# Shaping an antibody against a bacterial KTSC domain

The target is a KTSC domain-containing protein from bacteria, and the binder is an antibody Fv with a heavy and a light chain.

Target sequence: MIEWTDIGGSERIVAEAYDAEAETIYVRFPNGVEYWYAACPPHVWEAFTAQGQSRGKYIADHLNHKPRGRHGG

Starting binder: VH: QVQLVQSGAEVKKPGASVKVSCKASGYTFEDYFMNWVRQAPGQGLEWMGDIDLEAGFIQYDKKFQGRVTMTRDTSISTAYMELSRLRSDDTAVYYCARRIASDDEDGGMDVWGQGTTVTVSS VL: DIQMTQSPSFLSASVGDRVTITCRASQGVKKYFAWYQQKPEKAPKRLIYAISKLQSGVPSRFSGSGSGTEFTLTISSLQPEDFATYYCQQVVEDPKTFGQGTKLEIK

Folding the sequences together gives this model.
Amino acid sequence: MIEWTDIGGSERIVAEAYDAEAETIYVRFPNGVEYWYAACPPHVWEAFTAQGQSRGKYIADHLNHKPRGRHGG
Amino acid sequence: QVQLVQSGAEVKKPGASVKVSCKASGYTFEDYFMNWVRQAPGQGLEWMGDIDLEAGFIQYDKKFQGRVTMTRDTSISTAYMELSRLRSDDTAVYYCARRIASDDEDGGMDVWGQGTTVTVSS
Amino acid sequence: DIQMTQSPSFLSASVGDRVTITCRASQGVKKYFAWYQQKPEKAPKRLIYAISKLQSGVPSRFSGSGSGTEFTLTISSLQPEDFATYYCQQVVEDPKTFGQGTKLEIK
């Protein structure tokens, strides 16, 4: 089960989640589209969610180069 | 039947632009990402970027960033790749290739277009 | 970028032979790995994805294996129609790089 955390301080995403076993980051965009980003070990998640980290910049610089697709179809 | 049909061959001069189209049929266009891959004469395959055909999100290889534009028109199930400021080393066959958007195990390209030959010569 | 190195670059074999082609990645790619076949003047055709899953319609004489950074494509009994160039590809990290290719020639 994916446990989503709502995000208020990012213009790029409105929610995020992590599956440590699958090493997969999930994001929800403002338009309701949800993406998964695979090949994200725990240190990637920790950097993505670090205090002061821009979610939008991290996605653009790091996550968009990883395996990715639409979550939930 | 699932099919990707690309626009015809192009001959261009250095500095010009080319826009290649890739029309899909036989499946739901928006369920996929469209990749663009090129192959210079006698050379291997080079990935250029991809586009989420529903959401419109795009990734380019840094080598082409600033010169490549990928777009789509979902109403006619067609993807486009435009390459500007052409150089002689852009001479290649350009392929579109689809990737299922939702499958986290299937990151490769299962159906390819027939290819579009672009020749850049002075 | 992840470099993909195939060996051999060129291979000649007889009908009925067992053939293996090796691909090595410069870093781990997990399951994000595929094999393609390309015949002269044709688009590539995917044979195998996720290391070992056979694409629908591909003959069972083709198989894939490997893990981490080393992967193999095996053709268990070579047929005349298997003359082609074979490419591996990683899809774990952009740019989604291909190997340089292995040209297989049938004696």

The site on the target combines strand residues, notably Tyr35, Trp36, Arg68, Gly69 and Arg70, with loop residues including Asn64 through Pro67. Numbering is sequential along each chain. Every structure and binding outcome here is computed rather than measured. Each round is compared with the parent, the best design so far, which is kept unless a variant outranks it.

## Round 1

What happens to binding with threonine in place of heavy Glu30 and tyrosine in place of light Val91?

It is predicted to rise sharply, and this variant becomes the parent. Heavy position 30 keeps its backbone hydrogen bond to target Arg70, and light position 91 still only grazes target Pro67. Elsewhere, heavy Ala101 gains a backbone hydrogen bond to target Trp36 and heavy Asp104 meets target Ala38, while heavy Glu54 loses its salt bridge to Arg70. The benefit may therefore be indirect.

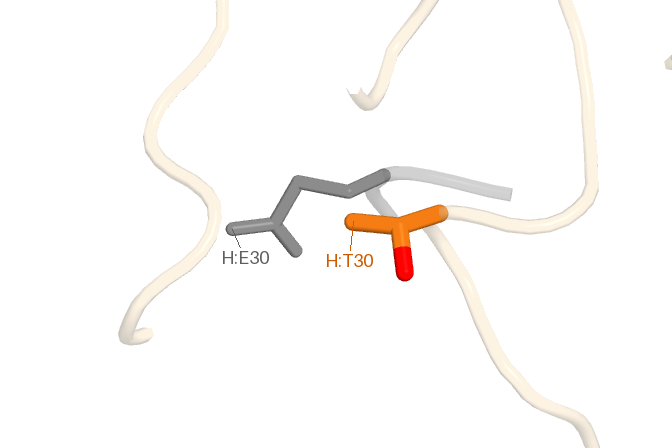
Threonine in place of heavy Glu30, with no target residue near enough to draw; close-ups show old side chains in gray, new ones in orange and target residues in blue. Dashes in these pictures mark polar contacts in a single prediction; only those that persist from model to model count as bonds in the text.

## Round 2

Is binding lost with isoleucine in place of heavy Asp52 and tryptophan in place of heavy Arg99?

Yes, predicted binding declines steeply, and no reliable pose emerges. In the parent, Asp52 hydrogen-bonds to target Tyr35 and forms a salt bridge with target Arg70, while Arg99 bonds to the backbone of target Arg68. Greasier side chains probably cannot sustain this polar network.

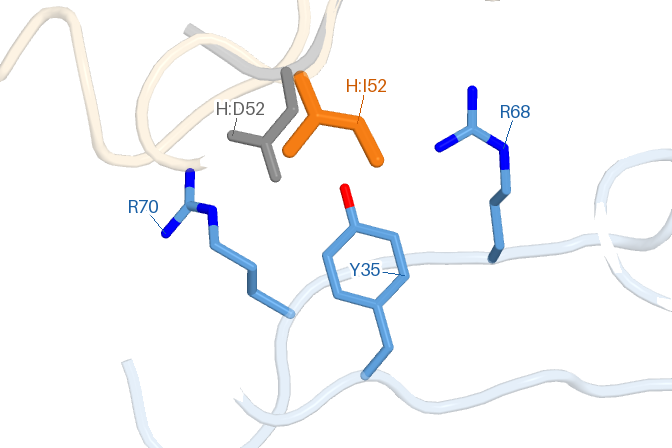
Isoleucine in place of heavy Asp52, overlaid on the parent's pose beside target Tyr35, Arg68 and Arg70.

## Round 3

Say the binder carries glutamine in place of both heavy Tyr32 and heavy Phe33, and aspartate in place of light Glu93. Gain, loss, or no real change?

A large predicted loss, with no trustworthy pose. Tyr32 and Glu93 only brush the target in the parent, whereas Phe33 rests on target Tyr35 and Gly69. Losing that ring is a plausible cause, though it is not tested alone.

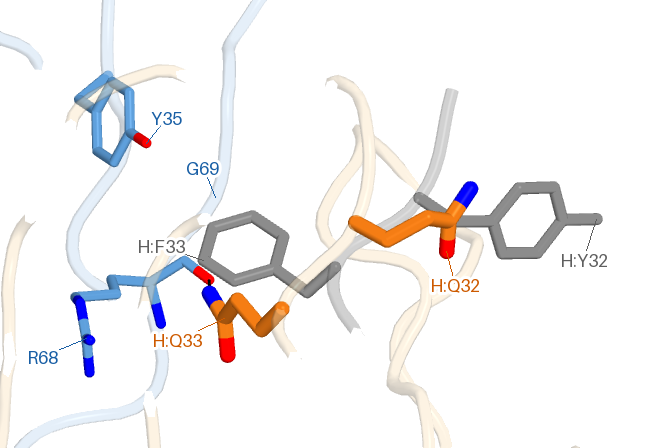
Glutamine in place of heavy Phe33 and Tyr32, with target Tyr35, Arg68 and Gly69.

## Round 4

Do asparagine in place of heavy Ser102, proline in place of heavy Asp104 and leucine in place of light Phe33 improve the fit?

Yes, modelled binding improves, and all three carry forward. Pro104 stays against target Trp36 but gives up Ala38, Asn102 skims the surface, and Leu33 makes no lasting contact. Proline may stiffen the loop, but the contacts do not explain the gain.

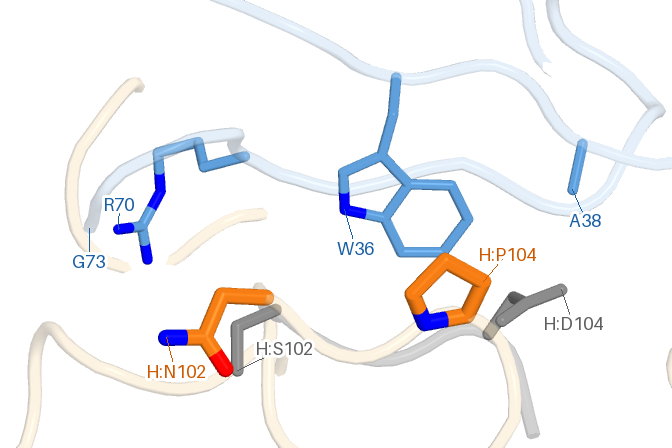
Proline in place of heavy Asp104 and asparagine in place of heavy Ser102, with target Trp36, Ala38, Arg70 and Gly73.

## Round 5

With tyrosine in place of heavy Phe33, leucine in place of heavy Asp52 and asparagine in place of light Tyr32, is the binder stronger or weaker?

Much weaker, by prediction, and its placement is uncertain. Leucine resembles aspartate in shape but cannot pair with target Arg70. The other substitutions may disturb the packing of Phe33 on target Tyr35, Arg68 and Gly69, and of Tyr32 on target Pro67.

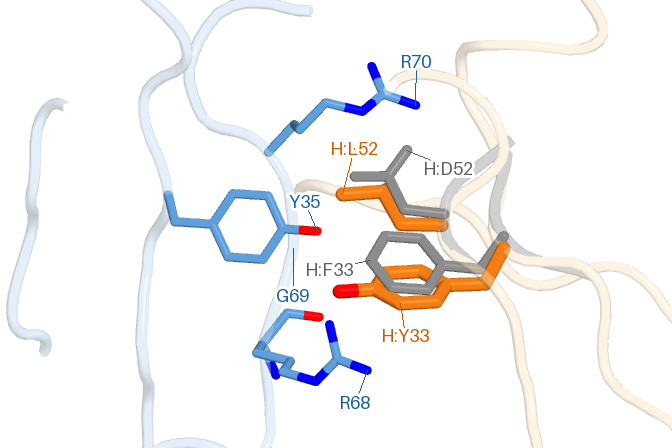
Tyrosine in place of heavy Phe33 and leucine in place of heavy Asp52, overlaid on the parent's pose beside target Tyr35, Arg68, Gly69 and Arg70.

## Round 6

Does the binder hold on more tightly with lysine in place of heavy Asp52, glutamate in place of heavy Phe57 and phenylalanine in place of light Tyr91?

Seemingly not; its computed grip loosens greatly, leaving no dependable pose. Lysine would put a positive charge beside target Arg70, and glutamate removes a ring lying against target Phe29 and Tyr35. Both likely matter more than Tyr91's faint contact.

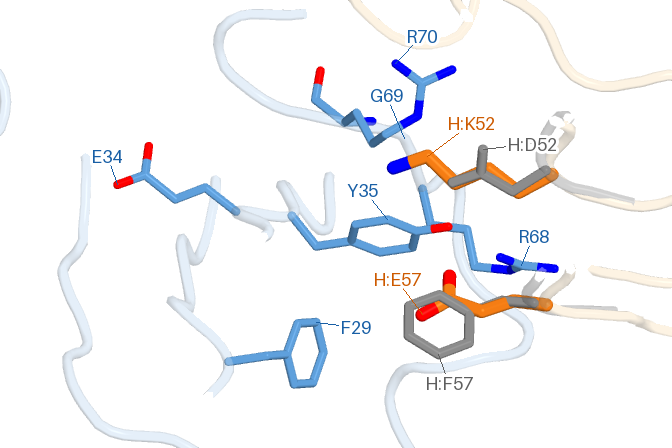
Lysine in place of heavy Asp52 and glutamate in place of heavy Phe57, overlaid on the parent's pose near target Phe29, Tyr35 and Arg70.

## Round 7

What happens with asparagine in place of heavy Ala55 and glutamate in place of heavy Arg99?

Expected binding drops sharply, and the complex cannot be modelled confidently. Ala55 only grazes target Val33 and Arg70 in the parent. Glutamate cannot donate Arg99's hydrogen bond to the target Arg68 backbone and may repel nearby binder acids.

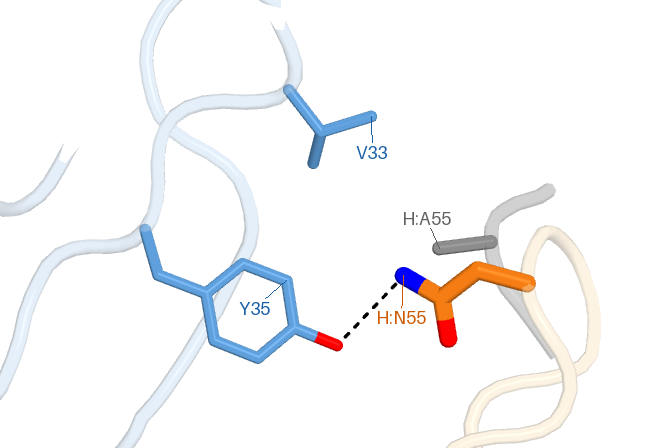
Asparagine in place of heavy Ala55, with target Val33 and Tyr35.

## Round 8

Is binding lost with leucine in place of heavy Phe57 and tyrosine in place of light Glu93?

Yes, it is predicted to decline greatly. Leucine keeps target Tyr35 but loses Phe29, while Tyr93 presses on target His65 and Lys66, where glutamate merely brushed His65. An aromatic ring may suit position 57 better, or an acid may suit Lys66's neighbourhood.

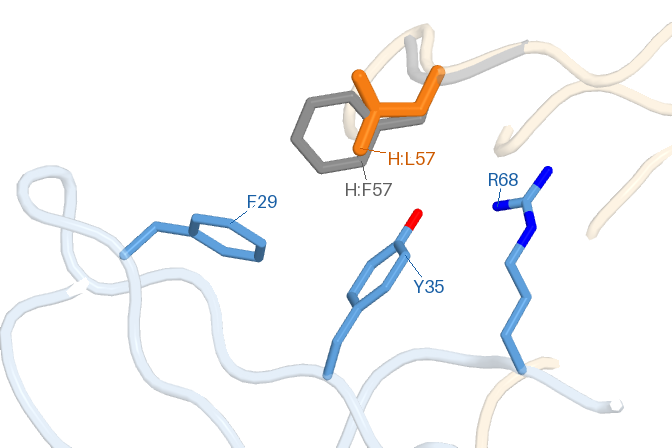
Leucine in place of heavy Phe57, with target Phe29, Tyr35 and Arg68.

## Round 9

Say the binder has serine in place of heavy Asn102 and arginine in place of light Tyr91. Gain, loss, or no real change?

A predicted gain, making this the parent. The restored serine lightly touches target Trp36 and Arg70, and arginine, like tyrosine, scarcely reaches target Pro67. Heavy Phe57 even loses its packing on target Phe29, so the contacts leave the improvement unexplained.

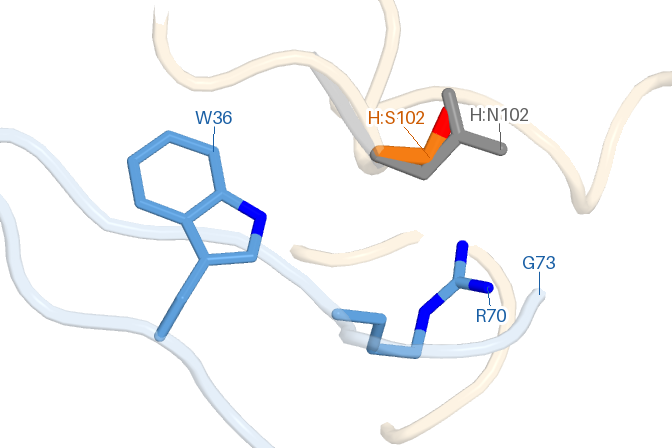
Serine in place of heavy Asn102, with target Trp36, Arg70 and Gly73.

## Round 10

Do aspartate in place of heavy Tyr32 and leucine in place of heavy Ser102 improve complementarity?

No, modelled binding worsens greatly. Position 32 remains at the fringe of target Arg70, while Leu102 now packs against that arginine. Tyrosine may support the binder's own loops, or leucine may be too greasy here.

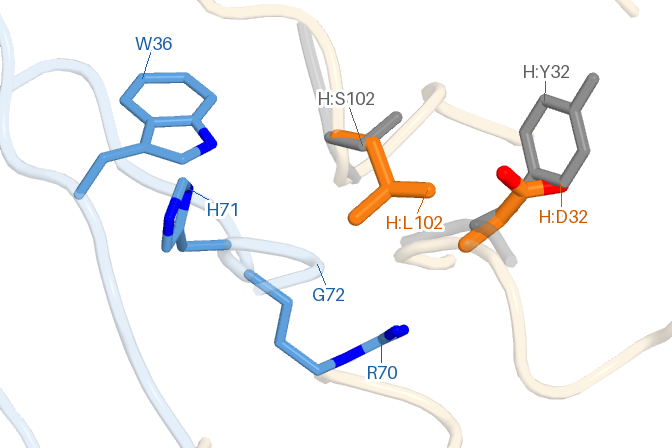
Leucine in place of heavy Ser102 and aspartate in place of heavy Tyr32, with target Trp36, Arg70, His71 and Gly72.

## Round 11

Is the variant with tryptophan in place of heavy Asp31 and glutamine in place of heavy Ser102 a stronger binder or a weaker one?

A weaker one, by prediction. Gln102 adds a hydrogen bond to the target Gly72 backbone, while Trp31, like aspartate, hardly meets target Arg70. Losing an acid near that arginine may outweigh the new bond.

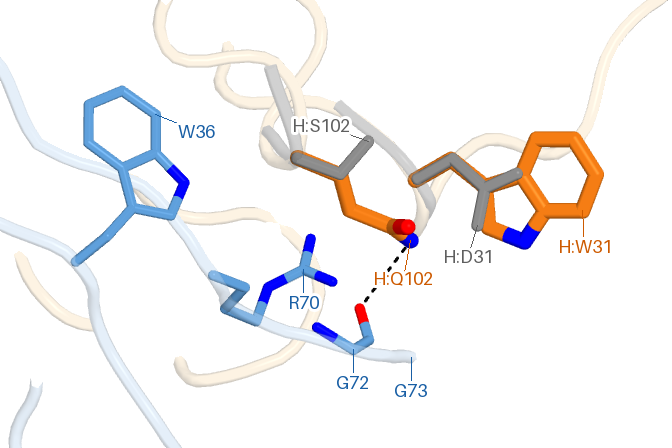
Glutamine in place of heavy Ser102 and tryptophan in place of heavy Asp31, with target Trp36, Arg70, Gly72 and Gly73.

## Round 12

Does the grip tighten with methionine in place of heavy Ala101 and leucine in place of heavy Pro104?

Seemingly not; it is predicted to loosen greatly. Leu104 still lies against target Trp36, but position 101 loses its backbone-to-backbone hydrogen bond with target Arg70, and heavy Asp52 stops packing on that arginine. Added bulk or lost rigidity may shift the loop.

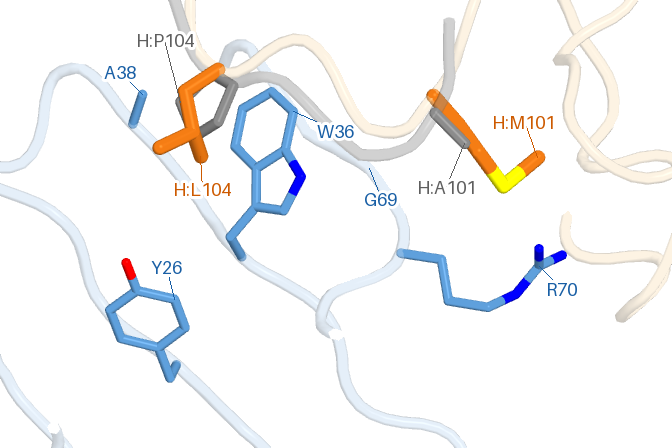
Methionine in place of heavy Ala101 and leucine in place of heavy Pro104, near target Trp36, Ala38 and Arg70.

## Round 13

What happens to binding with glutamine in place of heavy Asp50 and glycine in place of heavy Asp52?

It is expected to fall steeply, and no convincing pose appears. The parent's aspartates form salt bridges with target Arg68 and Arg70, respectively. Neutral replacements probably leave both arginines poorly compensated.

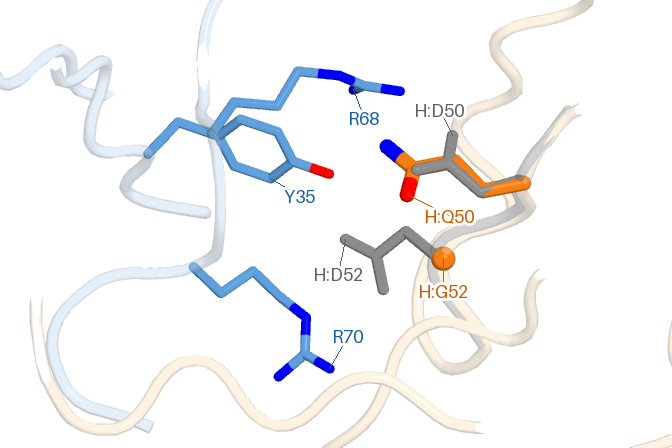
Glycine in place of heavy Asp52 and glutamine in place of heavy Asp50, overlaid on the parent's pose beside target Tyr35, Arg68 and Arg70.

## Round 14

Is binding lost with glutamate in place of heavy Thr30, tyrosine in place of heavy Asp50 and leucine in place of heavy Pro104?

Yes, computed binding declines sharply, and the antibody docks differently. Tyr50 hydrogen-bonds to target Glu11, Leu104 leaves target Trp36 for Ser54 and Lys57, and position 30 loses its bond to target Arg70. Removing the salt bridge to target Arg68 may help unseat the binder.

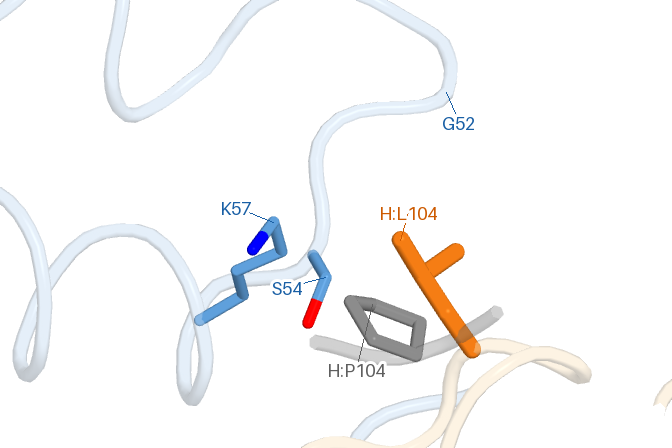
Leucine in place of heavy Pro104, with the parent overlaid on the new pose beside target Gly52, Ser54 and Lys57.

## Round 15

Take tyrosine in place of heavy Asp50, tryptophan in place of heavy Phe57 and glutamate in place of heavy Asp103. Gain, loss, or no real change?

A large predicted loss. Trp57 reaches target Phe29 and Val33 as well as Tyr35, and Glu103 remains peripheral. However, Tyr50 trades the salt bridge with target Arg68 for a hydrogen bond, and heavy Phe33 loses its packing on Tyr35. Broader contact may not repay the missing charge pair.

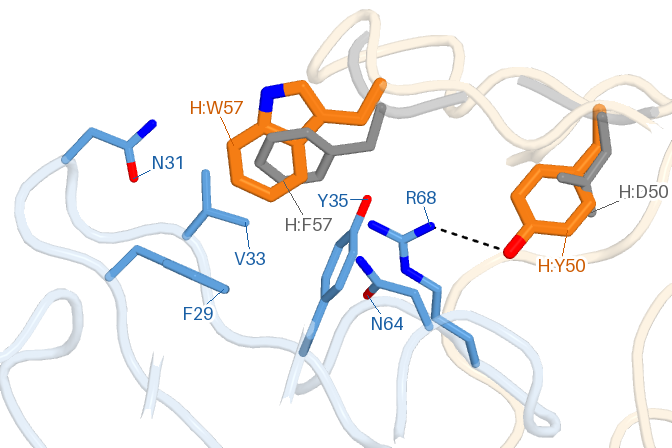
Tryptophan in place of heavy Phe57 and tyrosine in place of heavy Asp50, near target Phe29, Val33, Tyr35 and Arg68.

## What this target wants

The round 9 design is the best overall, predicted to bind far better than the start. It carries heavy Thr30 and Pro104 and light Leu33 and Arg91.

Final binder: VH: QVQLVQSGAEVKKPGASVKVSCKASGYTFTDYFMNWVRQAPGQGLEWMGDIDLEAGFIQYDKKFQGRVTMTRDTSISTAYMELSRLRSDDTAVYYCARRIASDPEDGGMDVWGQGTTVTVSS VL: DIQMTQSPSFLSASVGDRVTITCRASQGVKKYLAWYQQKPEKAPKRLIYAISKLQSGVPSRFSGSGSGTEFTLTISSLQPEDFATYYCQQRVEDPKTFGQGTKLEIK

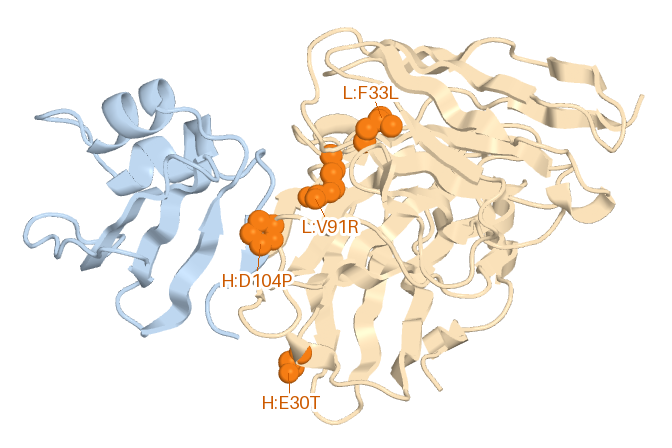
The final complex, with the target pale blue, the binder pale orange and side chains that differ from the start as orange spheres.

Because substitutions come in groups, individual roles remain inferences. The predictions favor aspartates at heavy 50 and 52 facing target Arg68 and Arg70, phenylalanines at heavy 33 and 57 against target Tyr35, and arginine at heavy 99 bonding to the target backbone. They also favor a compact heavy loop along target Trp36 and Arg70, with alanine at 101, a small polar residue at 102 and proline at 104. Light Lys30, Tyr32 and Asp94 complete the modelled interface at target Glu23, Pro67 and His65, respectively.

The predictions disfavor removing the central charges, replacing the aromatic rings or enlarging the loop's side chains, even when doing so adds contacts.